# Mutating a minibinder against ribosomal protein uS10

The starting design was a 63-residue minibinder that could not be placed with confidence anywhere on its target, the small ribosomal subunit protein uS10 from Spiroplasma. Every structure and effect described here came from a computer model's assessment of the interface, not from measurement.

Target sequence: MAQTRMRIKLKGYDHRVVDQSISKIIEAGQAAGAEVKGPIPLPTDKEIITIIRATHKYKDSREQFERRTHKRVIDIINPSVKVMDTLTRVQLPSGVEIEVK

Starting binder sequence: GEEEFEAELEELRRLFRRLAKNGSKKNVKPWGQMALNIYAQKFDEEKVEEIKELFEEVVEEER

Predicted starting complex, target first:
């Protein structure tokens, strides 16, 4: 009688790729008959990368680049083997990391 | 039934081998955990242990 929940997290540097990927997963789950909750955005992680440009001759010449990790979560309610088979067929680009909990 | 479990186990074996050969290696563990979560609801602990052993076998073959 207990309702089972499977949580899928997606992470990536490009929010467009992450959102596109999570949409594919949601569509696949719904097509297989699963009830899908979300997506729920999680806080974005930020990383600052500083590079000193040698070609400009000045030590004070610096460039800063920001790298963000975008995260999304969905819950699949009462998943089945059919849902799993469908989800494993979804191809995700290499810029997206998936975690199932 | 037993025949239903064996059919699902064979499909899982195909899935895990496909993921190990063609997919991102970091995705193999999450899919194994998903299978364990699903079958823990449907089958007794003995059958779930067989699925876990299958997953570990596929992971052992991974590079």
């Amino acid at each position: 009688m207990a309702q089972t929940r499977m949580r899928i997290k997606l992470k990536g540097y490009d929010h467009r790729v992450v959102d596109q990927s999570i949409s594919k997963i949601i569509e696949a789950g719904q097509a297989a008959g699963a009830e899908v909750k979300g997506p729920i955005p999680l806080p974005t992680d930020k990383e600052i990368i500083t590079i000193i440009r040698a070609t400009h001759k000045y030590k004070d010449s610096r460039e800063q680049f920001e790298r963000r990790t975008h995260k999304r979560v969905i819950d699949i309610i009462n998943p089945s083997v059919k849902v799993m088979d469908t989800l494993t067929r979804v191809q995700l680009p290499s810029g997206v990391e998936i975690e199932v909990k | 039934g037993e025949e239903e479990f064996e059919a699902e186990l064979e499909e899982l074996r195909r899935l895990f081998r496909r993921l190990a050969k063609n997919g991102s290696k970091k995705n193999v563990k999450p899919w194994g955990q998903m299978a364990l979560n699903i079958y823990a609801q449907k089958f007794d602990e003995e059958k779930v242990e067989e699925i876990k052993e299958l997953f570990e076998e596929v992971v052992e073959e991974e590079r």

Each trial mutated the current lead, meaning the best design up to that point.

## 1. R18N

R18N, in the binder's first helix, ranked worse than the start. A long, positive side chain became short and neutral, but neither design had a reliable pose, so contacts could not explain the drop.

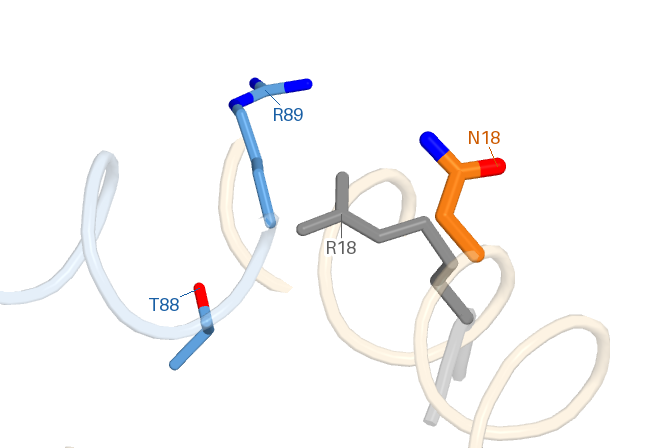
R18N near target T88 and R89, with the old side chain in gray, the new one in orange and target residues in blue. These views use one predicted model apiece and draw its polar contacts as dashes; the discussion ignores those that don't recur across predictions.

## 2. P30L and I38V

P30L and I38V, both in the second helix, were predicted to be beneficial, and the variant became the current lead. The binder now had a defined position: its L30 lay against target I98 and V100, and its V38 against target M6, P79 and M84. Proline cannot donate a backbone hydrogen bond, so replacing it may have steadied the helix while adding nonpolar surface, although neither mutation was tested alone.

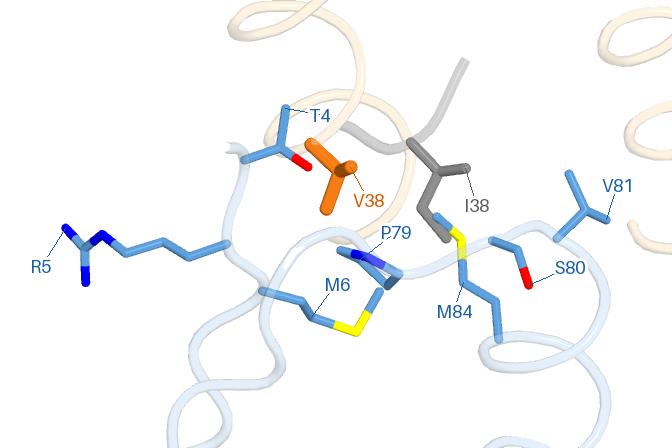
I38V among target residues including M6, P79 and M84.

## 3. W31F

W31F, in the second helix, was predicted to bind worse and was dropped. Phenylalanine still touched target L87 and T88, but binder Q33 lost target V100 and binder M34 lost target I8. The swap may have shifted the helix, a reason to look beyond the mutated residue.

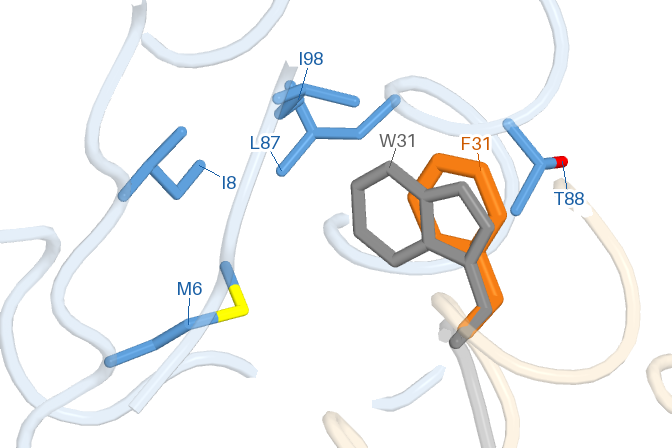
W31F with target M6, I8, L87, T88 and I98.

## 4. L30M, W31H and V38H

Together, L30M, W31H and V38H ranked far worse. In the current lead, these second-helix positions met target I98 and V100, L87 and T88, and M6, P79 and M84, respectively. The variant had no dependable pose. Polar histidines plausibly suited this largely hydrophobic surface poorly, though no single mutation could be blamed.

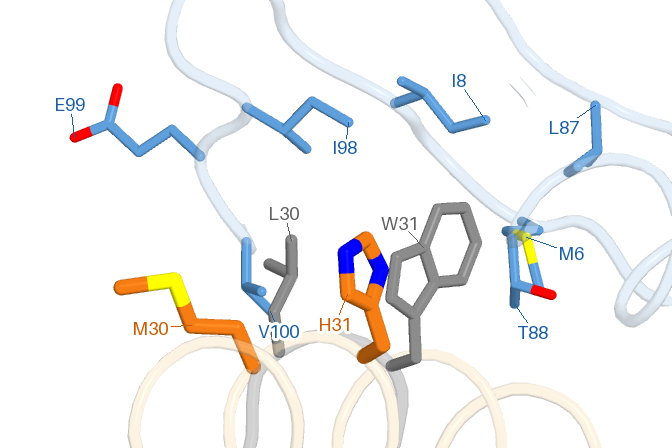
W31H and L30M, laid onto the earlier design's pose, near target L87, T88, I98 and V100.

## 5. K26F and Q41M

K26F and Q41M were predicted to be strongly deleterious. At opposite ends of the second helix's contact strip, binder K26 had formed a salt bridge with target E97, while binder Q41 had touched target T4 and hydrogen-bonded to the backbone of target R5. Neither new side chain could make those polar bonds, which may be why the binder's placement became uncertain.

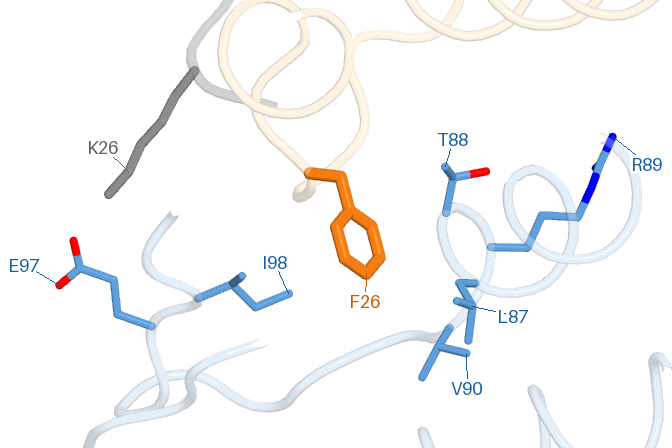
K26F, laid onto the earlier design's pose, near target E97 and I98.

## 6. R18D

R18D was predicted to be neutral, and the current lead stood. Binder R18 had made a salt bridge with target D85 and a hydrogen bond to target T88, while resting against the similarly charged target R89. Aspartate gave up all of this and brought a negative charge close to D85. Relief of repulsion from R89 might have compensated, but the contacts did not readily explain the result.

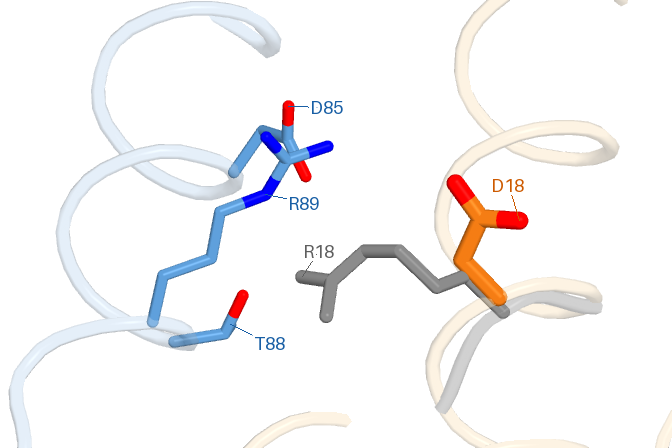
R18D beside target D85, T88 and R89.

## 7. R18E

With R18E, the design ranked far worse. Arginine's bonds to target D85 and T88 were removed, and no reliable pose remained. Repulsion from D85 was not a sufficient explanation, since aspartate carried the same charge and had been tolerated.

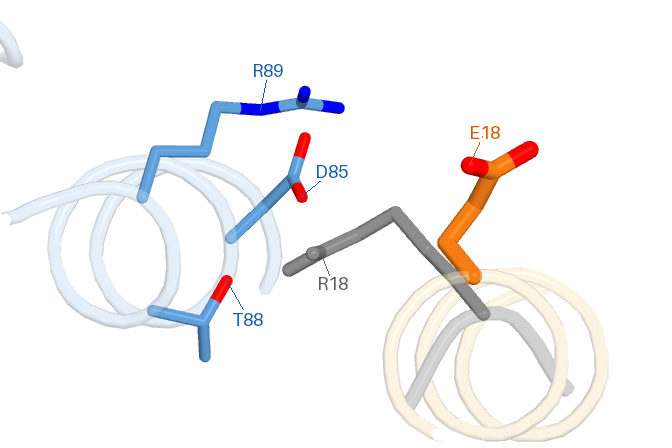
R18E beside target D85, T88 and R89.

## 8. E8Y and L19V

The first-helix variant with E8Y and L19V was predicted to bind far worse. Binder E8 had only grazed target V81, while binder L19 had rested on target T88. The variant could not be placed reliably. Tyrosine's bulk, or valine's shorter reach and weaker preference for helices, could have contributed.

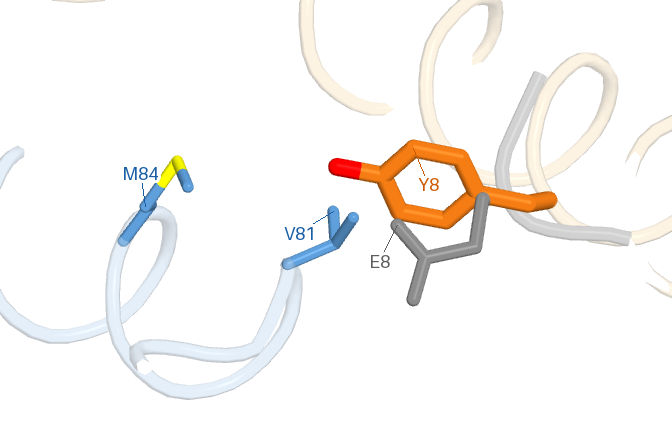
E8Y, laid onto the earlier design's pose, near target V81 and M84.

## 9. R18A

R18A ranked far worse than the current lead. Alanine could not reproduce arginine's side-chain interactions with target D85, T88 and R89, and the pose became uncertain. Aspartate had also lost those interactions, however, so their absence alone did not account for the drop.

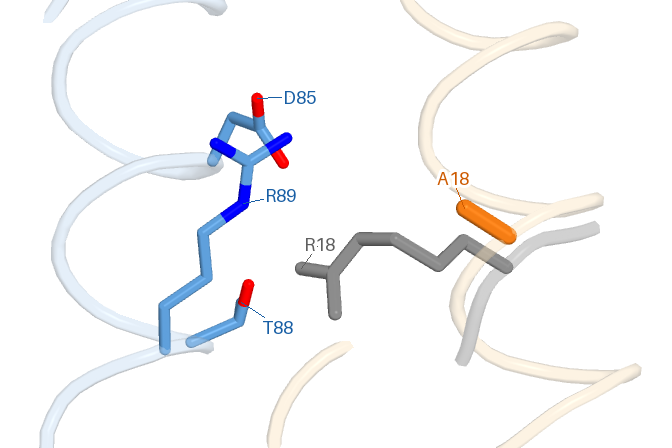
R18A beside target D85, T88 and R89.

## 10. L12M and L30F

L12M and L30F, in the first and second helices, were predicted to be deleterious. Their partners did not change: binder M12 met target V81, and binder F30 met target I98 and V100. The leucines may have fitted better in shape, but the contacts showed no clear cause.

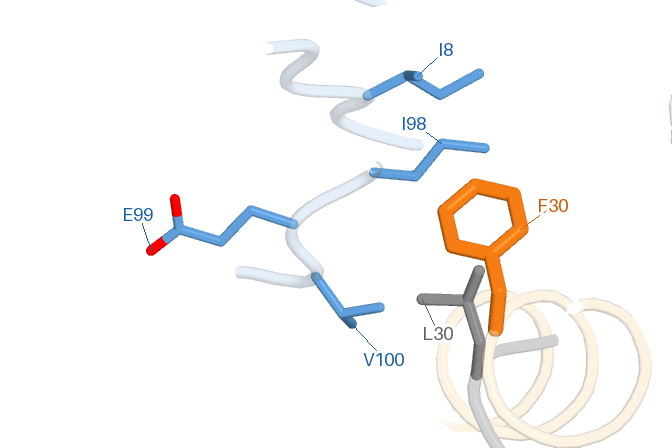
L30F with target I8, I98, E99 and V100.

## 11. W31Y and G32A

The adjacent mutations W31Y and G32A ranked far worse. Binder W31 had lain against target L87 and T88, whereas binder G32 had no consistent partner on the target. The variant lacked a trustworthy pose, leaving open whether the new ring, the added methyl group or their combination was responsible.

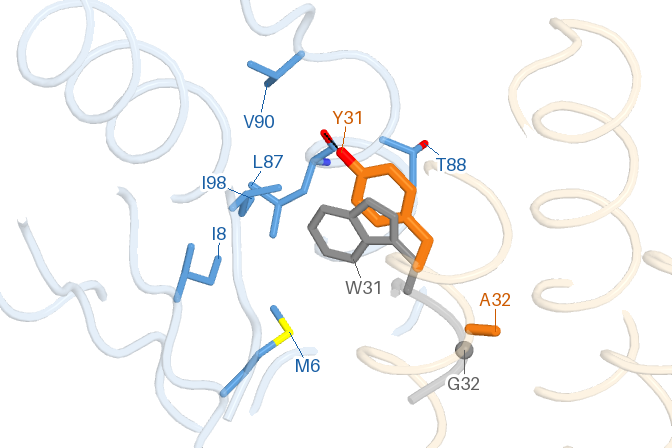
W31Y and G32A with target residues including L87, T88 and I98.

## 12. E11F, L12V and N37Y

Combining E11F, L12V and N37Y was predicted to be strongly deleterious. Binder E11 and L12 had both contacted target V81 from the first helix, and binder N37 had brushed target V100 and K101 from the second. No dependable pose survived, perhaps because the new rings crowded the interface or the packing around V81 was disturbed.

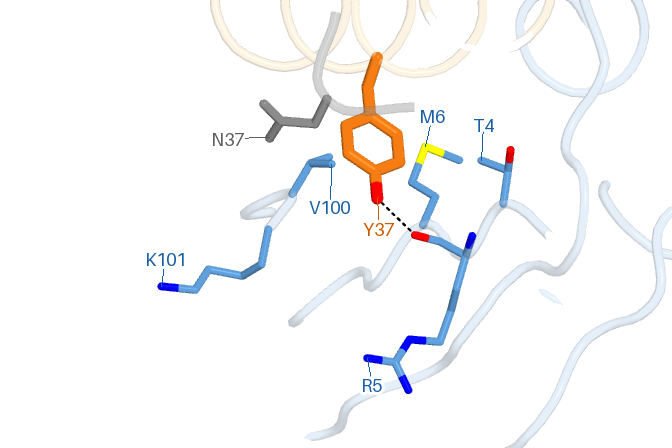
N37Y with target T4, R5, M6, V100 and K101.

## 13. Y39V

Y39V, in the second helix, ranked about the same and was not kept. Tyrosine had leaned on target M84, while valine made no lasting contact, suggesting that this interaction contributed little.

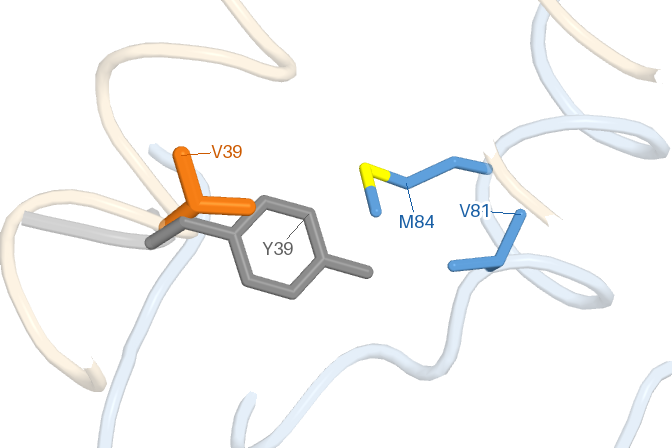
Y39V near target V81 and M84.

## 14. G23H, N27R and W31Y

The variant with G23H, N27R and W31Y was predicted to bind better and became the current lead. Binder G23, in a loop, and N27, in the second helix, had made no steady target contacts. Now H23 hydrogen-bonded to the backbone of target T88, and R27 lay against target I98. Binder Y31 kept T88 and exchanged target L87 for I98, while binder L30 lost its contact with I98.

Recruiting idle positions may have driven the gain, but credit could not be divided. W31Y had also been part of the large drop in trial 11, showing how much the accompanying mutations mattered.

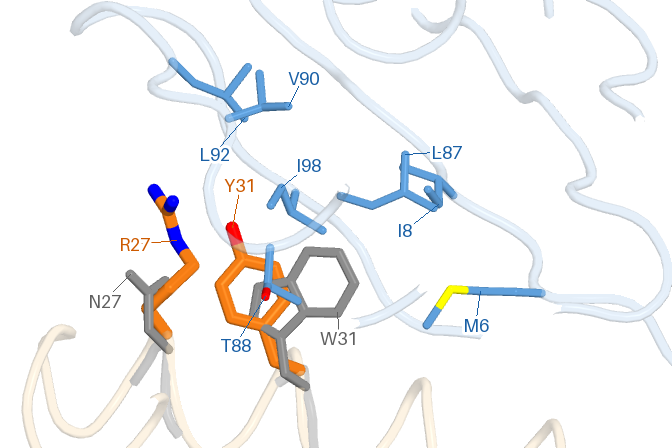
W31Y and N27R among target residues including L87, T88 and I98.

## 15. A35I

A35I, in the second helix, ranked better and was carried forward. Alanine had scarcely reached target M6 and M84, whereas isoleucine packed against M84. Binder E8 also gained contact with target V81. This mutation stood alone, so the gain was its own, probably because the larger nonpolar side chain filled space beside the methionine.

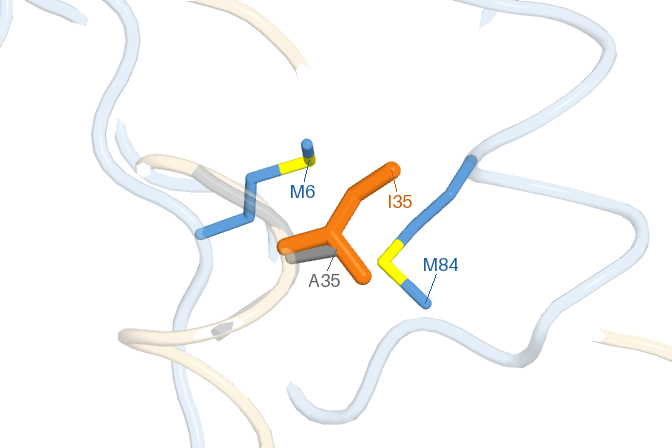
A35I next to target M6 and M84.

## 16. L19I and K21R

L19I and K21R, in the first helix, were predicted to be beneficial and joined the current lead. Binder I19 rested on target T88 as leucine had, neither residue at position 21 engaged the target steadily, and binder E8 lost target V81. The contacts did not explain the improvement.

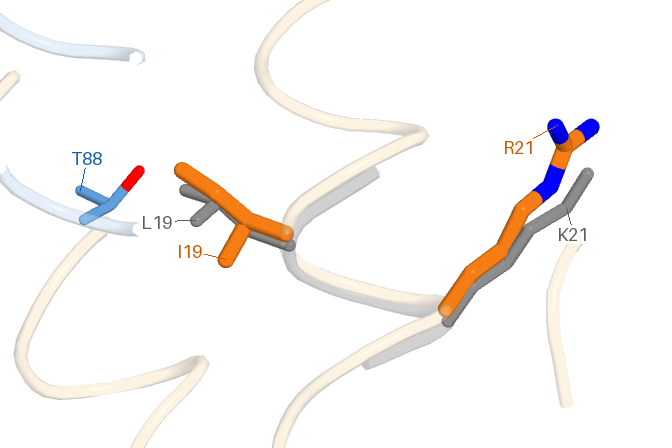
L19I and K21R with target T88.

## 17. Y31K and Q41M

Y31K and Q41M ranked far worse and were discarded. Binder K31 touched target T88 and hydrogen-bonded to its backbone, but lacked tyrosine's contact with target I98. Binder M41 lay against target T4 and R5 without glutamine's backbone hydrogen bond. Elsewhere, binder K26 lost its salt bridge to target E97, and binder R27 lost I98. These losses apparently outweighed the new bond. Q41M had also featured in trial 5's large drop but was never isolated.

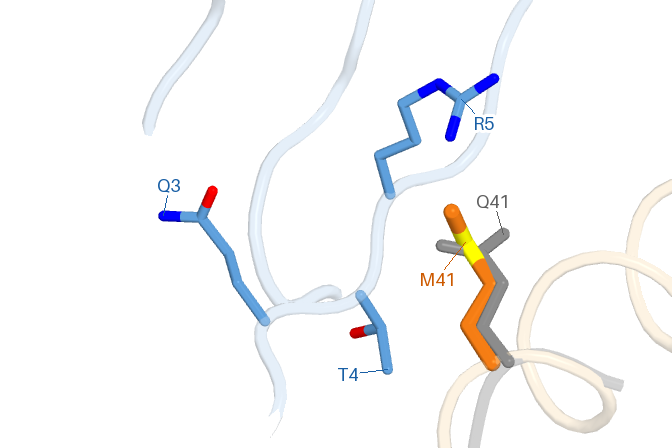
Q41M beside target Q3, T4 and R5.

## The final design

The best design came from trial 16. It carried L19I, K21R, G23H, N27R, P30L, W31Y, A35I and I38V, ranked far better than the start and had a confidently predicted interface.

Final binder sequence: GEEEFEAELEELRRLFRRIARNHSKKRVKLYGQMILNVYAQKFDEEKVEEIKELFEEVVEEER

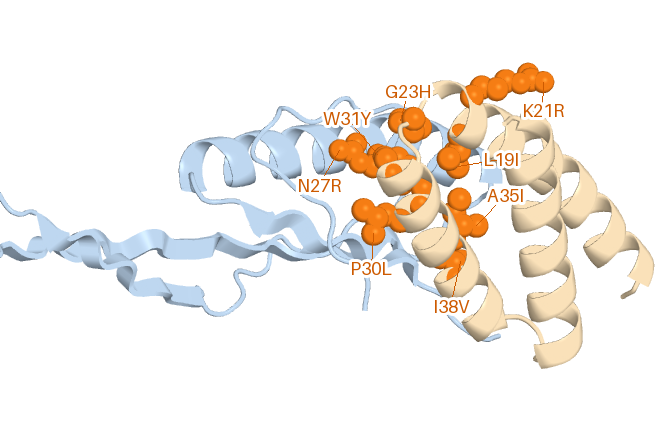
The final complex, with the target in pale blue, the binder in pale orange and side chains that differ from the start as orange spheres.

## What this target wants from a binder

The predictions favored a helix with a hydrophobic face: binder L30 on target I98 and V100, M34 on target M6, I8 and V100, I35 on target M84, and a compact V38 on target M6, P79 and M84. Beside these, the binder's aromatic Y31 covered target T88 and I98, and its long R27 also reached I98. From the first helix, E11, L12 and L15 gathered around target V81, and I19 met target T88.

Around this core, the favored design placed polar partners: binder H23 and Q41 for the backbone of target T88 and R5, and positive K26 and R18 for target E97 and D85. Arginine was the safest choice at position 18, where only aspartate matched it among the replacements tried.

The predictions disfavored phenylalanine at binder position 31. They also disfavored combinations that put histidines on the hydrophobic face, removed the polar groups at 26 or 41, or added aromatic rings at marginal positions 8 and 37, although those warnings applied to the combinations rather than to any single mutation.